Client: What surface does the binder cover? The target is an aryl-sulfate sulfotransferase from Alphaproteobacteria, possibly just one domain of it.

Target sequence: MKKRSVSIRGHRTSLSLEDPFWDELLLLANESGTSVAGLITEIDKNRQAGLSSAVRIFVLQTLKQKAAACRTVSGVTD

Starting nanobody: DVQLQESGGGLVQAGGSLRLSCAASGSISNFFALGWWRQAPGKEREFVARIYLVGLIHLADSVKGRFTISIDSAENTLALQMNRLKPEDTAVYYCFAGSGGSYWGQGTQVTVSS

This is the structural model for those sequences.
């Protein structure tokens, strides 16, 4: 787990995140048309828990929904 | 290859409402993020609204309280409800979709007269 410094609403904030989550967050930010700092800011505005936990949950939920959508699109999983 | 098609643009008087729609080739629920951006003549493209498949919604401060973004799974469309329109909302509005890549529609013109 690595601490990472990001700027949120003009403030530097430290976030502890495992590399696999960080790497996926970078890809998701790019796919959303925003920066990684921007995506973290959006998650922070709506979080129910600590920032690192909220980011991990966002990544997990997104990947689960992408996997379900991929089955529907391809039909291959049948 | 994702194809996005906007509709619902037009001319409206200030204070009026418009509803934009964006249809995608394939299921719209296959996208992680969907949104709207706009570009006025002589200005840079600016963010308007984004909705994530997981339910997070973000609106630009300039449209907060006036615009609503939603997904209609039954119609397979992304929608932008624009209320209390102002002349400064005049722009070409682009549908955006993110899933393994970034995809943009061709745009629909919204013109708000004073």
């Amino acid at each position: 787990m690595k601490k990472r410094s990001v700027s949120i609403r003009g403030h530097r904030t430290s976030l502890s995140l495992e590399d696999p989550f960080w790497d996926e967050l970078l890809l998701l930010a790019n796919e959303s048309g925003t920066s990684v700092a921007g995506l973290i800011t959006e998650i922070d505005k709506n979080r129910q828990a600590g920032l690192s936990s909220a980011v991990r949950i966002f990544v997990l939920q997104t990947l689960k929904q992408k996997a379900a959508a991929c089955r529907t699109v391809s039909g291959v999983t049948d | 290859d994702v194809q996005l098609q906007e509709s619902g643009g037009g001319l409206v008087q200030a204070g009026g409402s418009l509803r934009l729609s964006c249809a995608a080739s394939g299921s719209i629920s296959n996208f992680f993020a969907l949104g709207w951006w706009r570009q006025a003549p002589g200005k840079e493209r600016e963010f308007v609204a984004r909705i994530y498949l997981v339910g997070l919604i973000h609106l630009a401060d300039s449209v907060k309280g006036r615009f609503t973004i939603s997904i209609d799974s039954a119609e397979n469309t992304l929608a932008l409800q624009m209320n209390r329109l102002k002349p400064e909302d005049t722009a070409v509005y682009y549908c955006f979709a993110g899933s393994g890549g970034s995809y943009w529609g061709q745009g629909t013109q919204v013109t708000v007269s004073s």

Consultant: The modelled site is a mostly helical patch of the target, spanning Leu28 to Thr34, Leu39 to Asn46 and Phe58 to Val73, with Gly33 and Thr34 in a loop. All structures and binding outcomes here come from computation, not measurement. Numbering is sequential along each chain, including the nanobody. The starting design, which has no reliably predicted pose, is our first reference, meaning the best design so far.

Client: What does I57M do in CDR2?

Consultant: Predicted affinity is about the same. One greasy side chain replaces another, and neither version docks convincingly, so the reference stays.

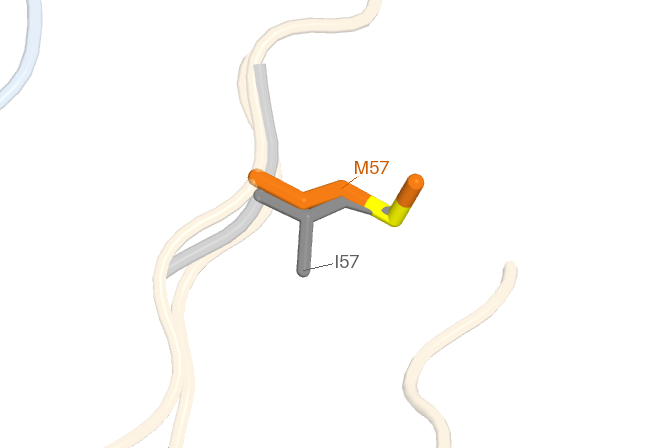
I57M, with the old side chain gray and the new one orange; target residues, blue in these close-ups, are too distant to be drawn here. Here and below, any dashes link polar atoms that lie close in one sampled model; the description keeps to bonds found in a majority of the models.

Client: How about F96Y with G100A, both in CDR3?

Consultant: The mutant is expected to bind much like the reference. The added hydroxyl and methyl leave the pose unresolved, and neither swap is kept.

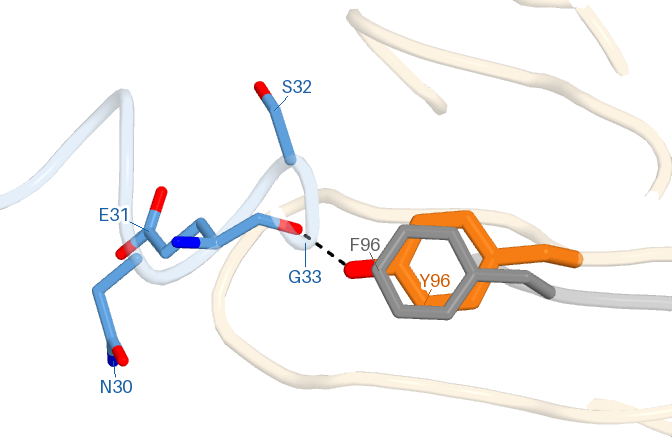
F96Y with target residues Asn30, Glu31, Ser32 and Gly33.

Client: And L56H in CDR2?

Consultant: It is computed to be roughly neutral. Histidine is more polar than leucine, but without a dependable pose I cannot assign contacts to either.

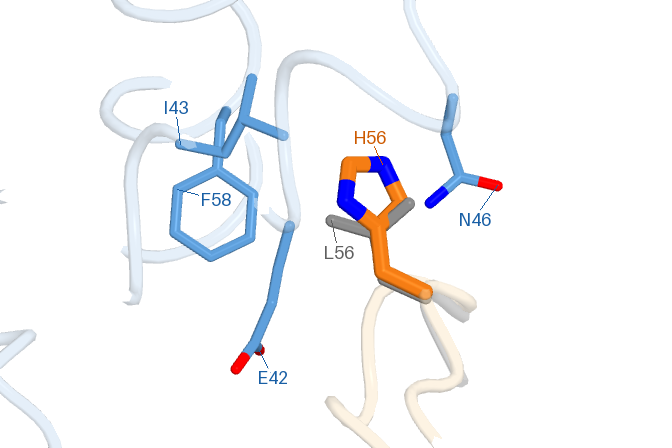
L56H with target residues Glu42, Ile43, Asn46 and Phe58.

Client: What about G98I in CDR3?

Consultant: That is predicted to weaken binding. Isoleucine may crowd or stiffen the loop, but both poses are uncertain, so no contacts explain the result. Glycine stays.

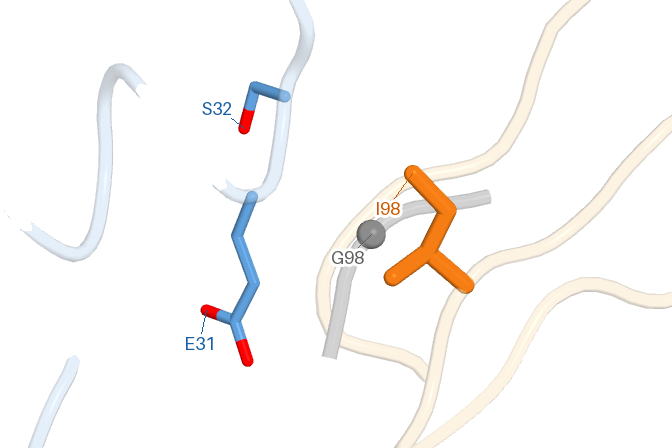
G98I with target residues Glu31 and Ser32.

Client: What happens with L56Y?

Consultant: Predicted affinity hardly moves. Tyrosine, like histidine, leaves the binder without a settled position, and we still have the starting design as the reference.

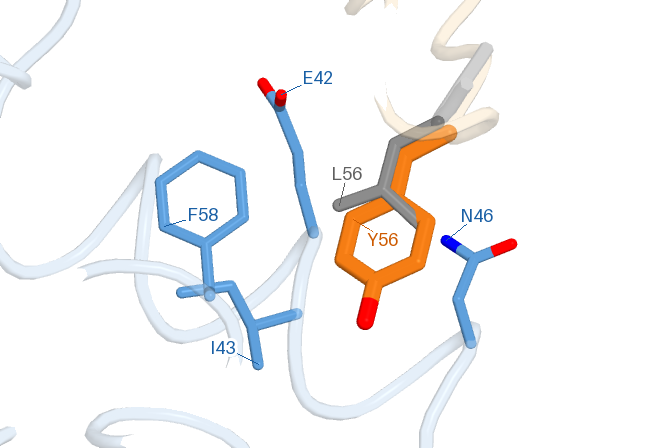
L56Y with target residues Glu42, Ile43, Asn46 and Phe58.

Client: And A33V in CDR1?

Consultant: This mutant is predicted to bind far more tightly. The alanine version had no trustworthy pose, whereas this one docks with its Val33 against the target's Ser32. The branched side chain plausibly fills a small gap or steadies the neighboring loops. It becomes the reference.

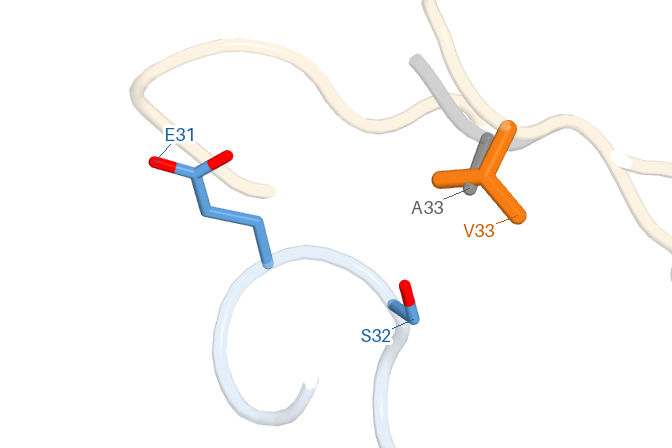
A33V with target residues Glu31 and Ser32.

Client: With Val33 in place, what does G100H do in CDR3?

Consultant: Predicted binding is essentially unchanged. The binder's Gly100 hydrogen-bonds through its backbone to the target's Glu31, which histidine merely grazes. Meanwhile the binder's Phe96 gains contact with the target's Gly33, perhaps offsetting the loss. We keep glycine.

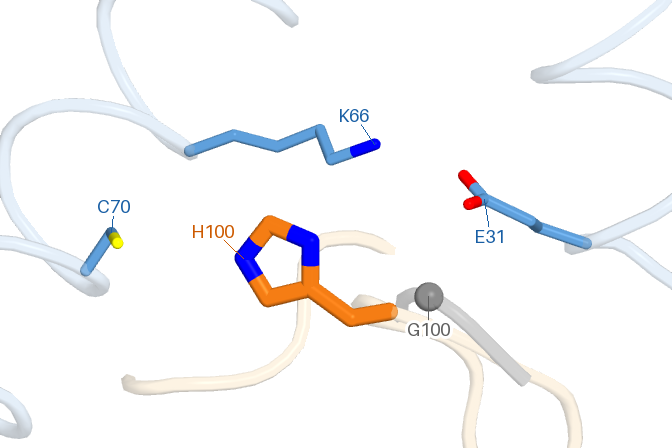
G100H with target residues Glu31, Lys66 and Cys70.

Client: What about L56N?

Consultant: Predicted affinity falls. The binder's Leu56 lies across the target's Glu42, Ile43, Asn46 and Phe58, while asparagine retains only Asn46. The binder's His58 also loses its hydrogen bond to the target's Glu42. A small amide probably covers the hydrophobic Ile43 and Phe58 poorly, so leucine stays. The neutral histidine and tyrosine results came before there was a clear pose and say little about this patch.

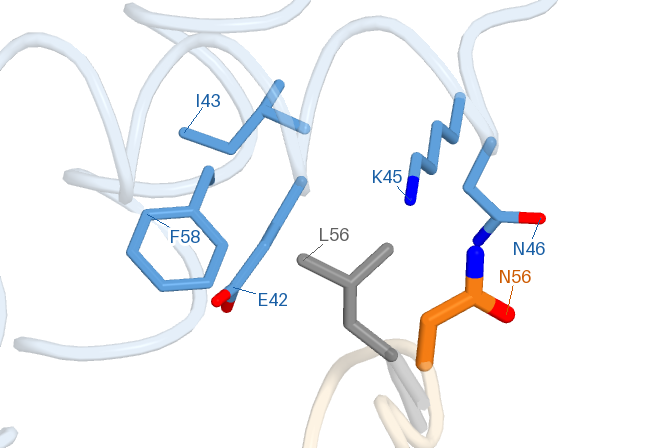
L56N with target residues Glu42, Ile43, Lys45, Asn46 and Phe58.

Client: How does F96G fare?

Consultant: It is expected to be a weaker binder. The binder's Phe96 rests against the target's Ser32, and glycine makes no lasting contact. The backbone hydrogen bond from the binder's Phe31 to the target's Gln65 goes too. The ring seems to supply useful bulk, and we retain it.

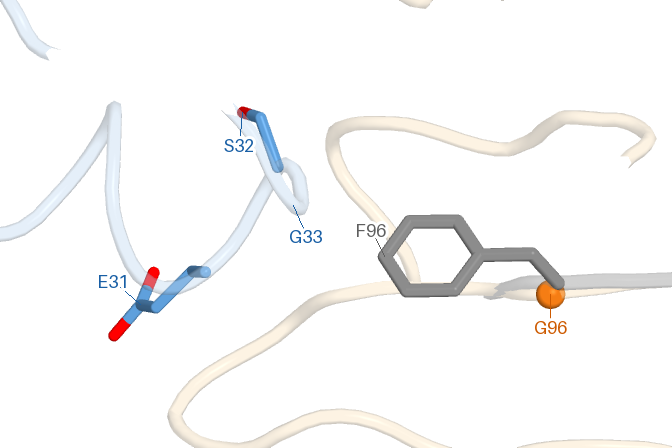
F96G with target residues Glu31, Ser32 and Gly33.

Client: And R50L in CDR2?

Consultant: The swap is computed to be unfavorable and is dropped. The binder's Arg50 forms a salt bridge with the target's Glu42, hydrogen-bonds to its Ser32 backbone and touches Thr34. Leucine contacts Ser32 and Thr34 but can make neither polar interaction. The binder's Tyr52 trades Glu42 for a hydrogen bond to Ser32, and its Val33 loses Ser32. New contacts, from the binder's Asn30 and Phe47 to the target's Val73 and Thr34 respectively, apparently cannot compensate.

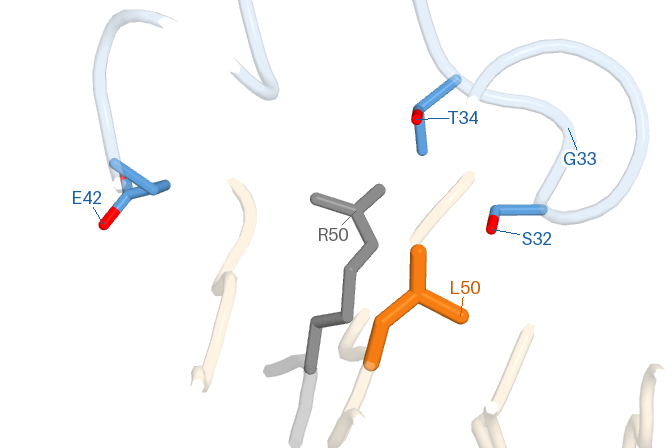
R50L with target residues Ser32, Gly33, Thr34 and Glu42.

Client: What does F32Y do in CDR1?

Consultant: Predicted affinity falls sharply. The binder's Phe32 nestles among the target's Leu28, Glu31, Thr62 and Lys66, and with tyrosine the complex no longer has a credible pose. The only addition is a hydroxyl, so I infer that this pocket lacks room or a hydrogen-bond partner for it. Phenylalanine stays.

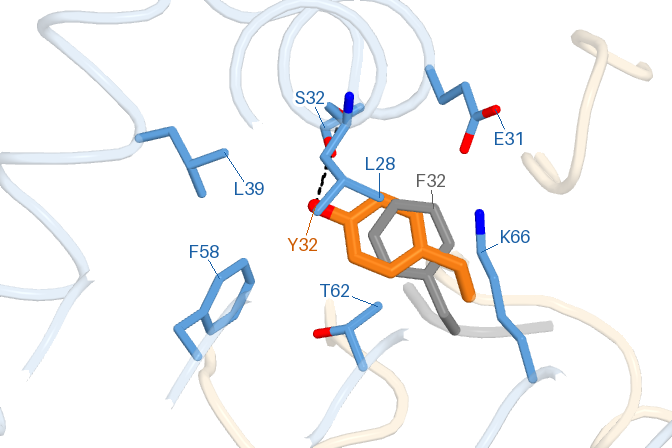
F32Y with target residues Leu28, Glu31, Ser32, Leu39, Phe58, Thr62 and Lys66.

Client: How about S102Q in CDR3?

Consultant: It is predicted to strengthen binding. Serine only brushes the target's Asn30 and Glu31, whereas glutamine hydrogen-bonds to the Asn30 backbone and lies against Glu31. Its extra reach likely explains the gain, even though the binder's His58 loses its hydrogen bond to the target's Glu42. This is the new reference.

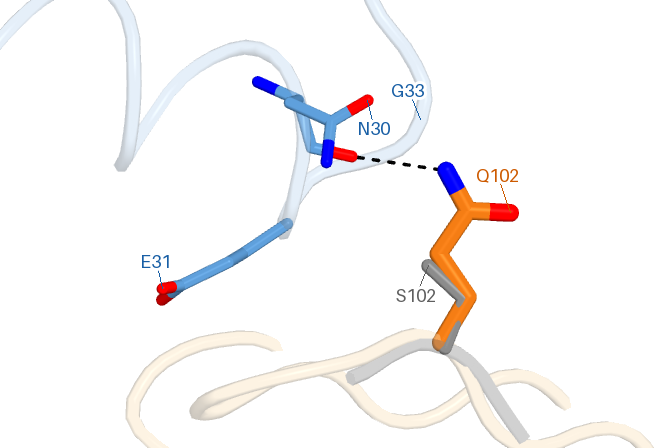
S102Q with target residues Asn30, Glu31 and Gly33.

Client: And I57L on that background?

Consultant: There is no appreciable change in predicted affinity. Both side chains make only glancing contact with the target's Asn46, suggesting that this position contributes little. Isoleucine remains.

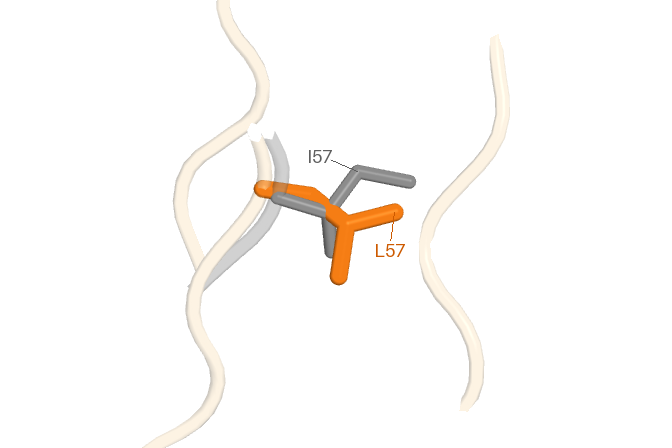
I57L, with no target residue near enough to be drawn.

Client: What about Q102T?

Consultant: That mutant is predicted to bind more weakly. Threonine gives up glutamine's hydrogen bond to the target's Asn30 backbone and, like serine, just skims Asn30 and Glu31. The binder's Arg50 gains contact with the target's Ser32 and a hydrogen bond to its Gly33 backbone, and the binder's His58 bonds to Glu42 again. Even so, reach at position 102 appears to matter more, and glutamine stays.

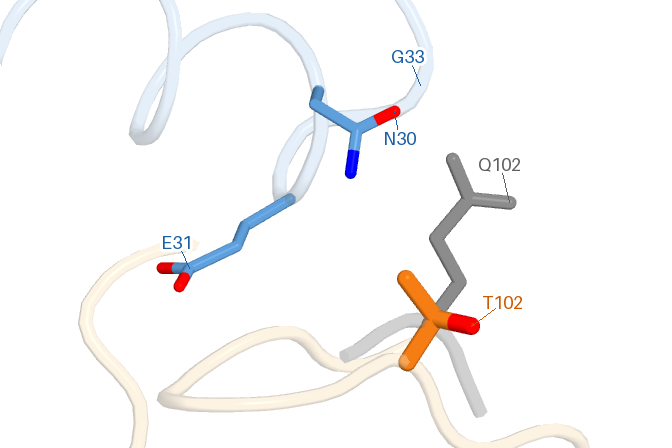
Q102T with target residues Asn30, Glu31 and Gly33.

Client: What happens with L53Q and H58S together in CDR2?

Consultant: Predicted affinity rises. The binder's Gln53 touches the target's Gln65, as leucine did. Its His58 lay against the target's Glu42 and Lys45, while Ser58 leaves Lys45 and both touches and hydrogen-bonds to Glu42. The binder's Arg50 gains a hydrogen bond to the target's Gly33 backbone, though its Phe31 loses the backbone bond to Gln65. A hydroxyl suits a carboxylate, but neither swap appears alone, so I cannot divide the credit. Both enter the reference.

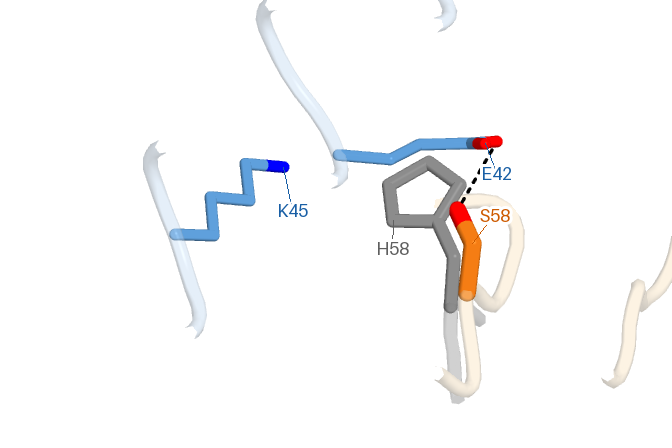
H58S with target residues Glu42 and Lys45.

Client: And L56W with S58D?

Consultant: The pair is computed to be strongly unfavorable. Tryptophan keeps leucine's contacts with the target's Ile43, Asn46 and Phe58 and adds Glu42. Aspartate replaces serine's hydrogen bond with a negative charge beside that same acidic Glu42. The binder's Arg50 loses its Gly33 bond and its snug fit against Thr34 and Glu42, while the binder's Asn30 and Phe32 pick up the target's Ala69 and Phe58 respectively. Repulsion is plausible, but tryptophan's bulk could also be responsible. Neither swap is adopted.

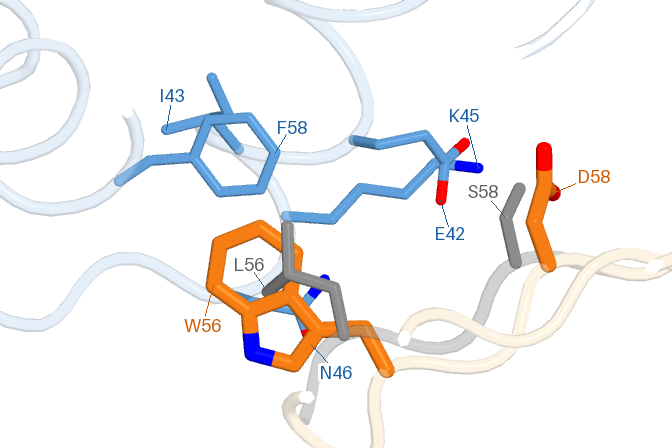
L56W and S58D with target residues Glu42, Ile43, Lys45, Asn46 and Phe58.

Client: How does R50N compare?

Consultant: It is expected to be a much weaker binder. Asparagine preserves the hydrogen bond to the target's Ser32 backbone but loses Gly33, Thr34 and the Glu42 salt bridge. The binder's Tyr52 also lets go of Glu42, and its Gln102 no longer leans on Glu31. The binder's Phe32 and Leu56 gain contact with the target's Phe58 and Glu42 respectively. Polarity alone seems a poor substitute for arginine's length and charge, so the reference stands.

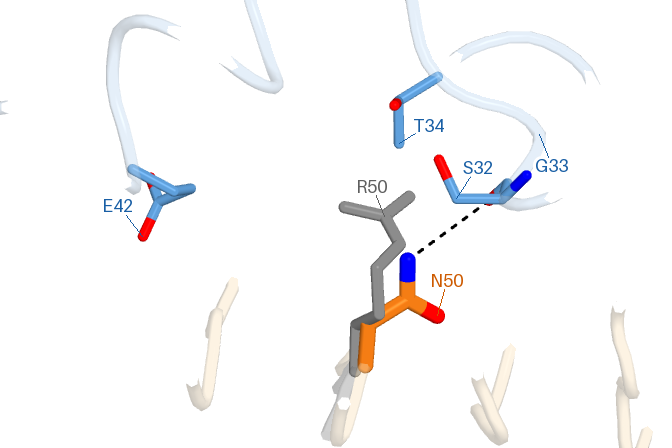
R50N with target residues Ser32, Gly33, Thr34 and Glu42.

Client: What about Y52R in CDR2?

Consultant: It is predicted to weaken binding greatly. The binder's Tyr52 contacts the target's Ser32, Leu39, Glu42 and Phe58 and hydrogen-bonds to Glu42. Arginine keeps Leu39 and Phe58 and forms a salt bridge with Glu42, and the binder's Asn30 gains the target's Ala69. However, the binder's Arg50 loses Thr34 and its bonds to the Ser32 and Gly33 backbone. A second arginine may compete with the first, while giving up the ring's flat surface. Tyrosine stays.

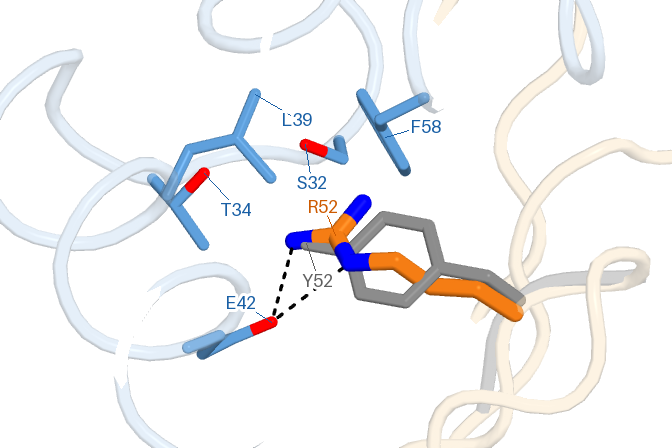
Y52R with target residues Ser32, Thr34, Leu39, Glu42 and Phe58.

Client: And R50D?

Consultant: Predicted affinity drops steeply. Arginine linked the target's Ser32 to Thr34 stretch with Glu42, and with aspartate no convincing pose remains. A short, acidic side chain presumably cannot span that gap and would repel Glu42. The swap is discarded.

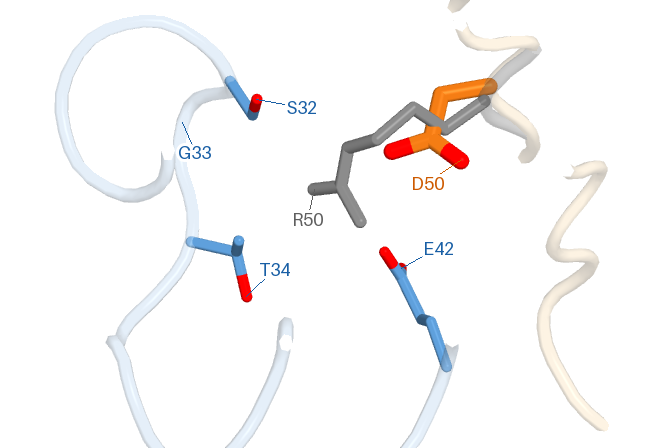
R50D, laid onto the earlier design's pose, with target residues Ser32, Gly33, Thr34 and Glu42.

Client: Which design is best overall?

Consultant: The one carrying A33V, L53Q, H58S and S102Q. It is predicted to bind far more tightly than the start, with moderate confidence in the modelled interface.

Final sequence: DVQLQESGGGLVQAGGSLRLSCAASGSISNFFVLGWWRQAPGKEREFVARIYQVGLISLADSVKGRFTISIDSAENTLALQMNRLKPEDTAVYYCFAGSGGQYWGQGTQVTVSS

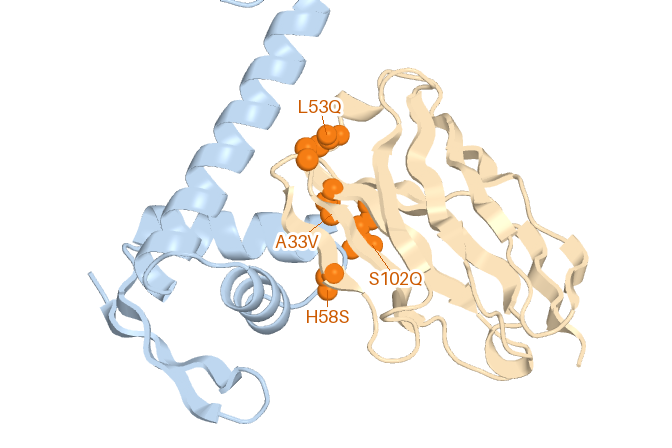
The whole final complex, with the target pale blue, the binder pale orange and side chains that differ from the start as orange spheres.

Client: So what does this target want from a binder?

Consultant: The predictions favor a long, positive arginine at binder position 50, linking the target's Glu42 to the backbone of its Ser32 and Gly33. Beside it, they favor the binder's Tyr52, whose ring covers the target's Leu39 and Phe58 while it hydrogen-bonds to Glu42.

They also favor well-fitted hydrophobic side chains on the binder: Phe32 in the pocket by the target's Leu28 and Thr62, Val33 and Phe96 against its Ser32, and Leu56 over its Ile43 and Phe58. Binder position 102 does best with glutamine, long enough to reach the target's Asn30 backbone. The binder's Gln53 and Ser58 are supported only as a pair, and positions 57 and 100 tolerate the swaps tried.

On the binder, the predictions argue against replacing Arg50, adding a hydroxyl at 32, putting arginine at 52 or asparagine at 56, removing the ring at 96 and shortening 102. With less certainty, they also disfavor isoleucine at 98 and the combination of a bulky residue at 56 with an acid at 58, next to the target's Glu42.